# Side-chain requirements of a minibinder against a phage-like protein

The starting design was an 83-residue minibinder that laid a four-stranded sheet against its target, a phage-like protein. All structures and changes in binding described here were computed, and none was checked by experiment.

Target sequence: MLVTYPALFYYDDTDGTEATYFVHFPDFEYSATQGEGISEALAMGSEWLGITVADLIESDGELPQPSDINSLSLIDNDPFKDDEDFVSTYDLDKSFISMVSVDVSEYLGSQEPIKKTLTIPKWADKLGREMGLNFSQTLTDAIADKKVQA

Starting design: SELRDMLERLMDFTYASAVFEYDGRDYRLVMVRVNFSGRILFFLHVRDLDSGESAAFSAAEADDIDETVDKLVELLEEALEEF

The binder's second strand ran alongside target Ala32 to Gln34 and, with the third, reached an aromatic cluster that included target Phe22, Phe80 and Phe86. The third and fourth strands covered target Tyr30, while binder Tyr15, Arg28 and Arg47 faced a target helix spanning Met44 to Ser59. Each variant was made from, and compared with, the best design so far, termed the baseline.

## The helix and the Tyr30 loop of the target

The first variant combined tyrosine 15 to isoleucine with alanine 56 to proline. The original residues touched target Ile51 and Tyr30, respectively. Modelled in complex, the variant seemed no different as a binder, and the baseline stood. Binder Ile15 touched target Trp48 as well as Ile51, and Pro56 stayed against target Tyr30. Binder Thr14, Arg28 and Val30 also gained helix contacts, without net benefit.

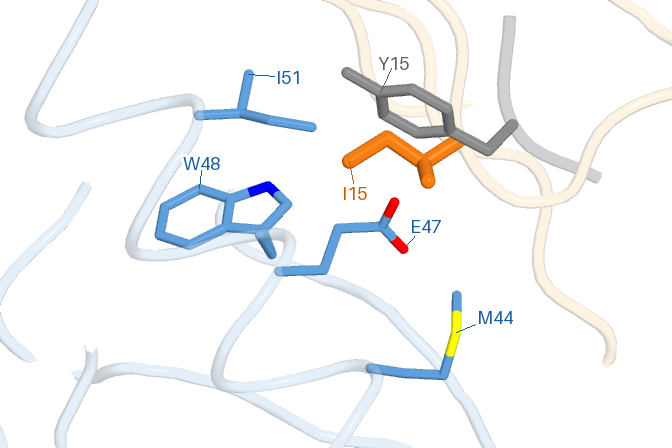
Tyrosine 15 to isoleucine, with the old side chain in gray, the new one in orange, and target Met44, Glu47, Trp48 and Ile51 in blue. Throughout, dashed lines are the polar contacts of just the one model drawn; the description keeps to bonds found in a majority of the models.

Histidine 45 to arginine replaced a residue that lay against target Tyr30 and hydrogen-bonded to its backbone. The prediction was neither gain nor loss, and histidine stayed. The arginine bonded to the backbone of target Glu29 instead, perhaps an even exchange.

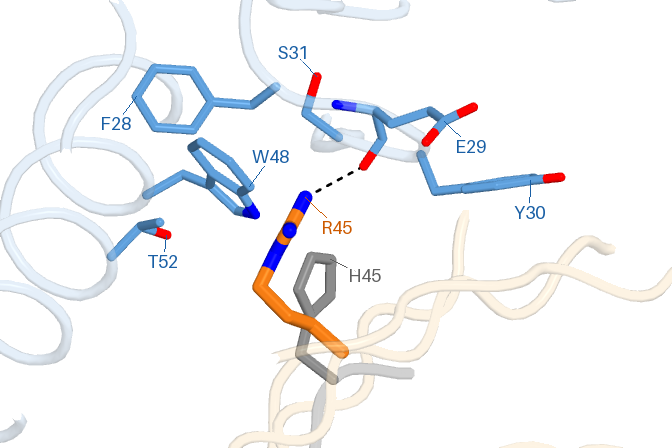
Histidine 45 to arginine, near target Glu29, Tyr30 and Trp48.

## The aromatic cluster and the adjoining strand

Leucine 41 to phenylalanine altered a third-strand residue resting on target Phe80 and Phe86. Predicted binding trailed that of the baseline. The ring kept both partners, while binder Val32 gained contact with target Thr33 and binder Arg47 bonded to target Ser59. The larger, stiffer side chain may have fitted less well.

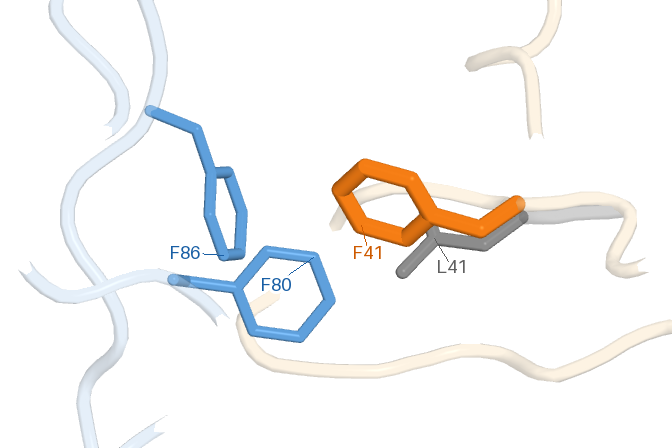
Leucine 41 to phenylalanine, beside target Phe80 and Phe86.

Leucine 41 to tryptophan brought a still larger ring to the same two target phenylalanines. This was expected to make the binder inferior to the baseline. Both contacts persisted, and binder His45 gained one with target Trp48. Together, the two variants suggested that this site, although aromatic, had little use for more bulk than leucine supplied.

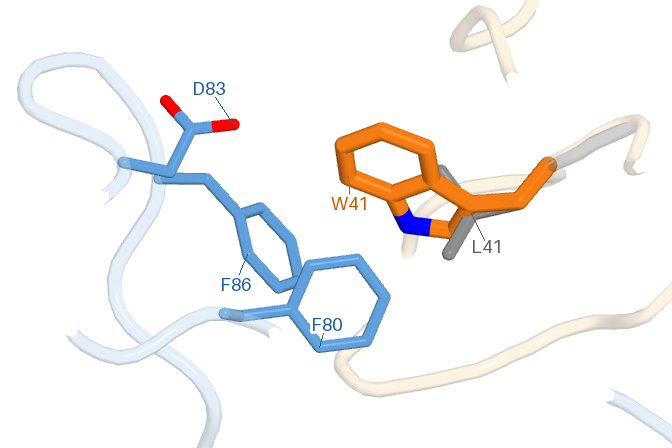
Leucine 41 to tryptophan, beside target Phe80, Asp83 and Phe86.

Phenylalanine 43 to tyrosine added a hydroxyl to a third-strand ring touching target Phe22, Tyr30, Ala32 and Phe80. The modelled variant appeared to bind about as well as the baseline and was not adopted. The tyrosine retained only target Tyr30 and Ala32, suggesting that the other contacts were dispensable or compensated.

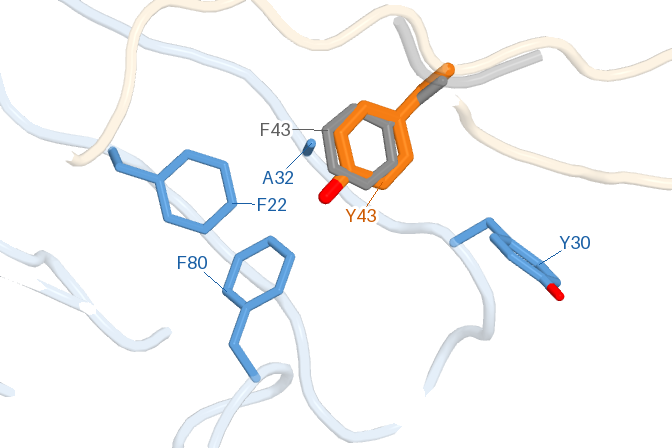
Phenylalanine 43 to tyrosine, among target Phe22, Tyr30, Ala32 and Phe80.

Phenylalanine 36 to isoleucine changed the end of the second strand, where the ring nestled among target Tyr10, Asp12, Phe22, Phe80, Phe86, Ser88 and Tyr90. The variant was dropped, with far worse predicted binding. Isoleucine reached only target Phe22, Phe86 and Tyr90, and binder Arg47 lost its salt bridge to target Asp55. A short, β-branched side chain probably left the pocket underfilled.

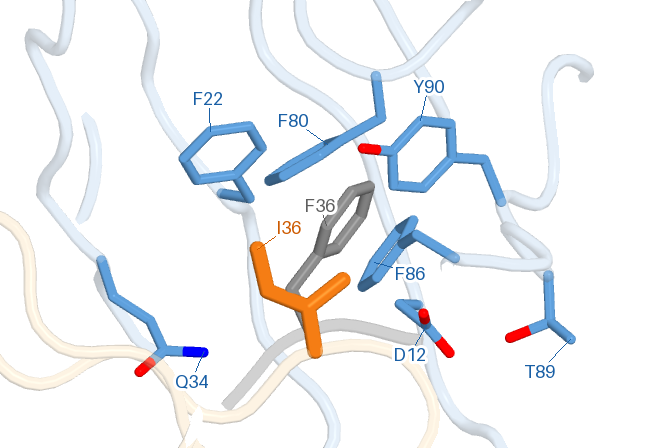
Phenylalanine 36 to isoleucine, among target Phe22, Phe80, Phe86 and Tyr90.

Valine 32 to serine was paired with alanine 56 to proline. The second-strand valine only grazed target Ala32, Thr33 and Trp48, and the fourth-strand alanine touched target Tyr30. Computed binding fell short of the baseline. Serine hydrogen-bonded to target Trp48 and the backbone of target Ala32, while proline shifted to target Glu29. Target Tyr30 lost its hydrogen bond with binder His45 and its contact with binder Ser58. Either burial of a polar group or disturbance around this loop could have been responsible.

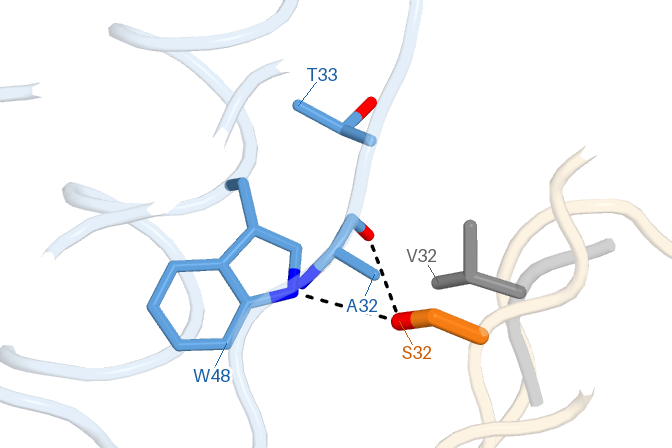
Valine 32 to serine, facing target Ala32, Thr33 and Trp48.

Asparagine 35 to glutamine came with leucine 41 to proline. The asparagine made a backbone hydrogen bond to target Gln34, and the leucine contacted target Phe80 and Phe86. The pair was predicted to make the binder far inferior, and no reliable bound arrangement emerged. Proline lacks an amide hydrogen and plausibly disrupted the third strand, although its effect was not isolated.

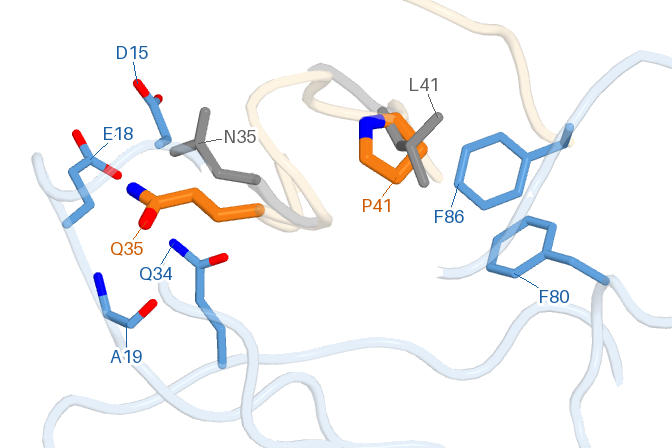
Asparagine 35 to glutamine and leucine 41 to proline, superimposed on the baseline pose near target Asp15, Gln34, Phe80 and Phe86.

Valine 32 to alanine trimmed the side chain that brushed target Ala32, Thr33 and Trp48. In the modelled complex, this variant seemed a weaker binder. The alanine kept only a faint contact with target Ala32. Since the serine variant had also fared worse, valine may have contributed through light nonpolar packing or its preference for strands.

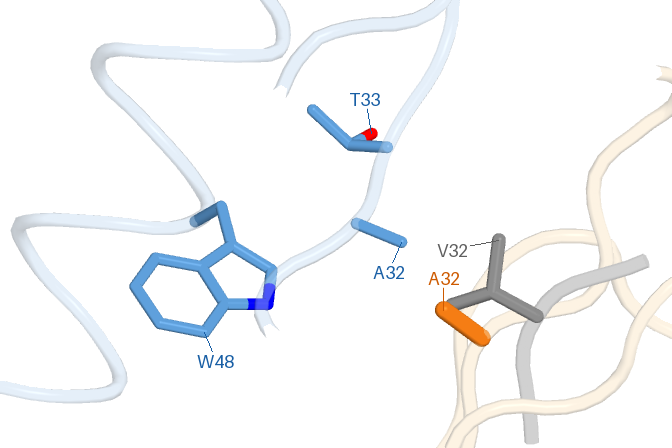
Valine 32 to alanine, facing target Ala32, Thr33 and Trp48.

Phenylalanine 36 to methionine substituted a flexible chain for the ring in the target's aromatic pocket. Predicted to bind far worse, it was discarded. Methionine touched only target Phe80, Phe86 and Tyr90, and binder Val34, Arg39 and Phe43 lost contacts too. Hydrophobicity alone apparently could not replace a broad, flat ring.

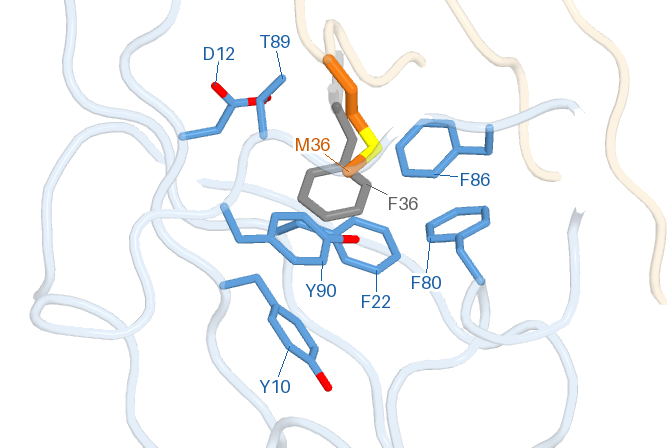
Phenylalanine 36 to methionine, among target Tyr10, Phe22, Phe80, Phe86 and Tyr90.

Phenylalanine 36 to leucine placed another aliphatic residue in that pocket. Predicted binding lagged behind the baseline, though less severely than with isoleucine or methionine. Leucine preserved contact with target Asp12, Phe22, Phe80, Phe86 and Tyr90 but missed Tyr10 and Ser88, consistent with a closer yet incomplete imitation of the ring.

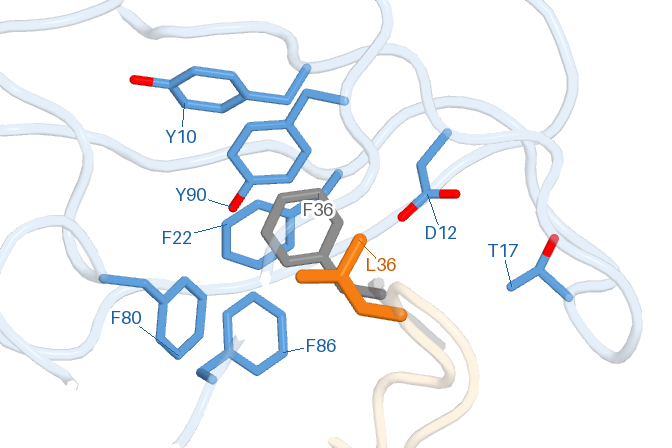
Phenylalanine 36 to leucine, among target Tyr10, Asp12, Phe22, Phe80, Phe86 and Tyr90.

## Along the target helix

Arginine 39 to phenylalanine was combined with arginine 47 to asparagine, both on the third strand. The former arginine leaned on target Phe86; the latter formed a salt bridge with target Asp55 and touched Ser59. The resulting binder was computed to be inferior to the baseline. Phenylalanine still met target Phe86, while asparagine hydrogen-bonded to target Ser59 and the Asp55 backbone. These neutral bonds may not have repaid the lost salt bridge, but neither mutation was tested alone.

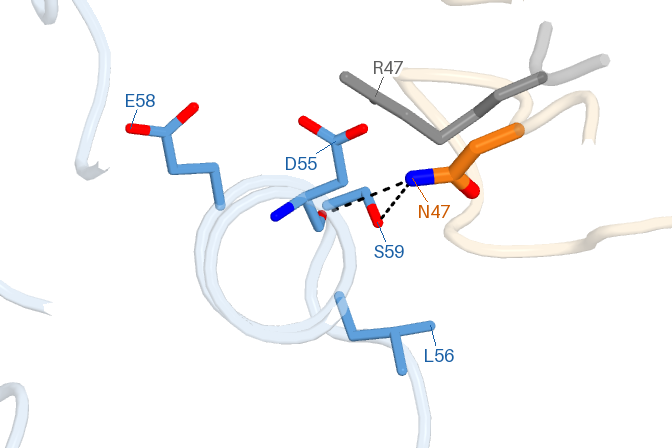
Arginine 47 to asparagine, near target Asp55, Leu56, Glu58 and Ser59.

Tyrosine 15 to isoleucine was then made alone, replacing the first-strand ring that touched target Ile51. Modelled with the target, the variant appeared a stronger binder and became the baseline. Isoleucine settled against target Met44, Glu47 and Trp48. Binder Thr14 and Val30 gained contacts with target Met44 and Ile51, respectively, and binder Arg28 formed a salt bridge with target Glu58, although binder Phe43 lost target Phe22. The compact side chain probably let the sheet sit closer to the helix. By comparison, proline 56 seemed to have cancelled this benefit in the first variant.

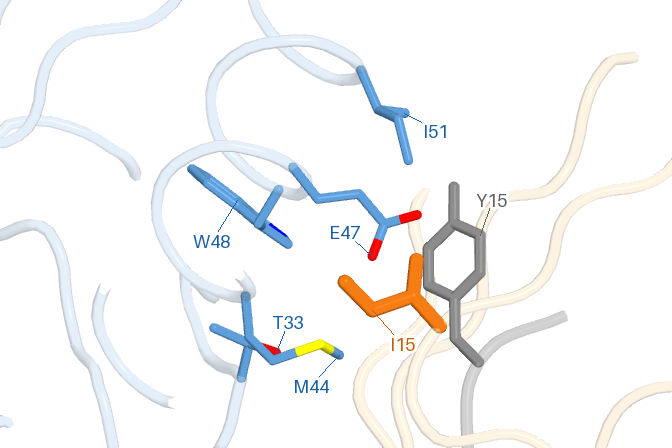
Tyrosine 15 to isoleucine, near target Thr33, Met44, Glu47, Trp48 and Ile51.

## The paired strands and flanking loops

Asparagine 35 to tryptophan enlarged the residue whose backbone bonded to target Gln34. It brought no predicted gain or loss and was not retained. The bond survived, as suits a main-chain interaction, and binder Phe43 regained target Phe22, but the indole found no partner of its own.

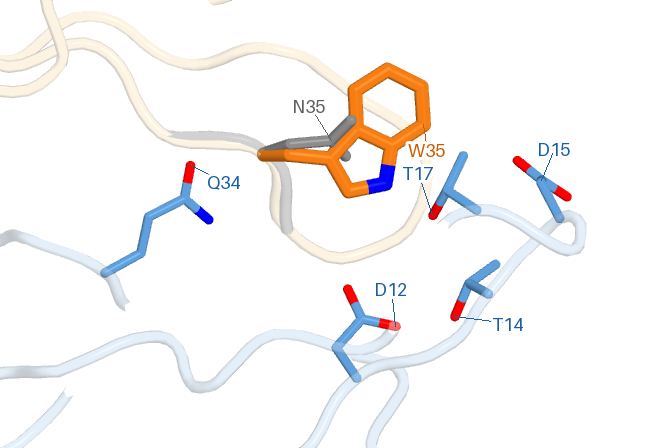
Asparagine 35 to tryptophan, with the baseline superimposed on the new pose, near target Asp12, Asp15 and Gln34.

Valine 30 to isoleucine accompanied asparagine 35 to arginine, both on the second strand. The valine touched target Ile51, and the asparagine held the backbone bond to target Gln34. Predicted binding surpassed that of the baseline, and both mutations were carried forward. Isoleucine reached target Asp55 as well as Ile51, while arginine kept the backbone bond and added a salt bridge to target Asp15. Fuller packing, charge pairing on this acidic target, or both could have accounted for the gain.

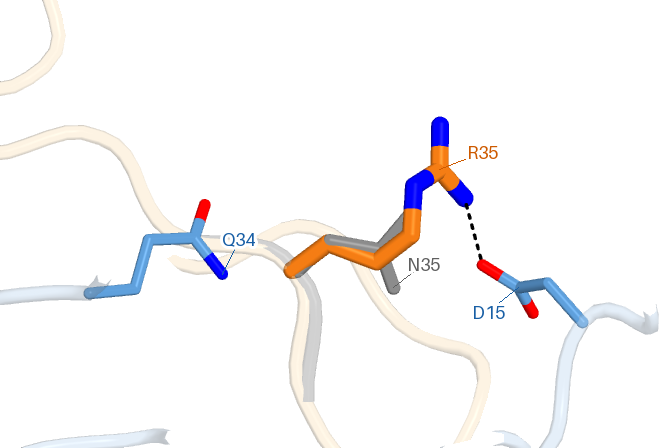
Asparagine 35 to arginine, beside target Asp15 and Gln34.

Arginine 39 to lysine was tested with serine 58 to methionine. In this baseline the arginine touched target Phe86 and bonded to the backbone of target Asp85, while the serine lay against target Tyr30. The pair was expected to leave the binder on par with the baseline, which was kept. Both packing contacts remained but the hydrogen bond disappeared, so it was presumably minor or offset by the methionine.

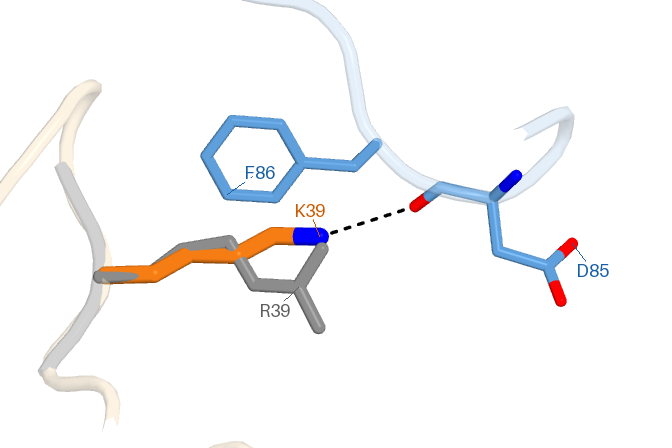
Arginine 39 to lysine, beside target Asp85 and Phe86.

Arginine 33 to threonine was joined by valine 34 to tyrosine. The arginine only skimmed target Gln34, whereas the valine sat against target Phe22, Thr33 and Gln34. In the model, this variant seemed a far weaker binder and was set aside. Threonine made no persistent contact, tyrosine touched target Phe22, Ala32 and Gln34, and binder Phe36 lost target Tyr10, Asp12 and Ser88. The bulky tyrosine may have partly unseated that ring, although a contribution from threonine could not be excluded.

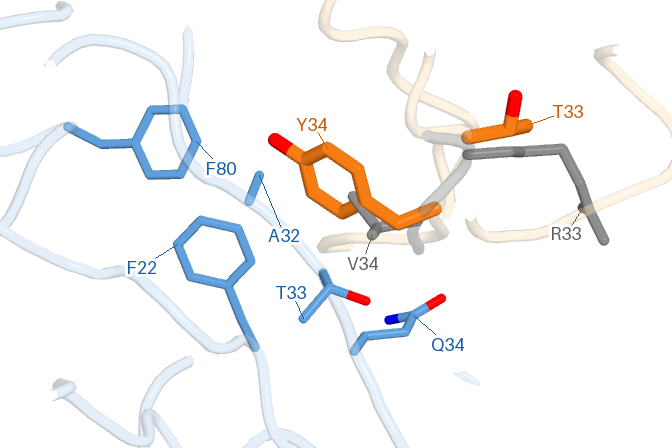
Valine 34 to tyrosine and arginine 33 to threonine, near target Phe22, Ala32, Thr33 and Gln34.

## The interface as a whole

The best design carried tyrosine 15 to isoleucine, valine 30 to isoleucine and asparagine 35 to arginine. Its interface was modelled with confidence, and it was predicted to bind far better than the starting design.

Final design: SELRDMLERLMDFTIASAVFEYDGRDYRLIMVRVRFSGRILFFLHVRDLDSGESAAFSAAEADDIDETVDKLVELLEEALEEF

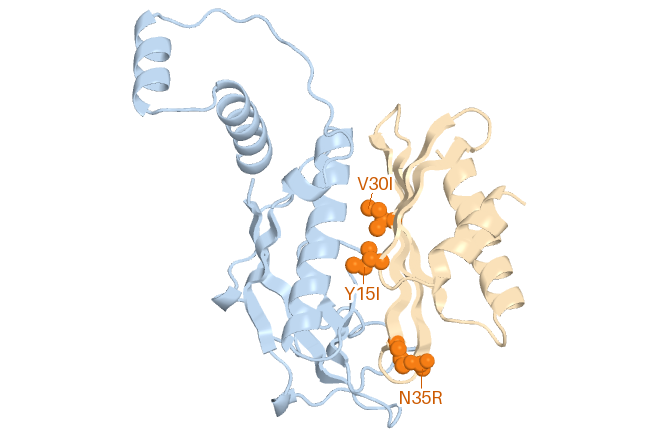
The final complex, with the target in pale blue, the binder in pale orange, and side chains that differ from the start as orange spheres.

The predictions favored phenylalanine at binder position 36 to fill the target's aromatic pocket, supported by leucine at 41 and valines at 32 and 34. Against the helix, they favored a compact hydrophobic isoleucine at 15, with arginines retained at 28 and 47 opposite target Asp55 and Glu58. Isoleucine at 30 and arginine at 35, the latter facing target Asp15, were favored as a pair. The binder tolerated tyrosine at 43, arginine at 45, tryptophan at 35, and lysine at 39 together with methionine at 58.

The predictions disfavored aliphatic replacements at binder position 36, large rings at 41 and smaller residues at 32. Less certainly, because the evidence came from paired mutations, they also argued against proline at 41 or 56, added bulk at 34, and removal of the positive charge at 47.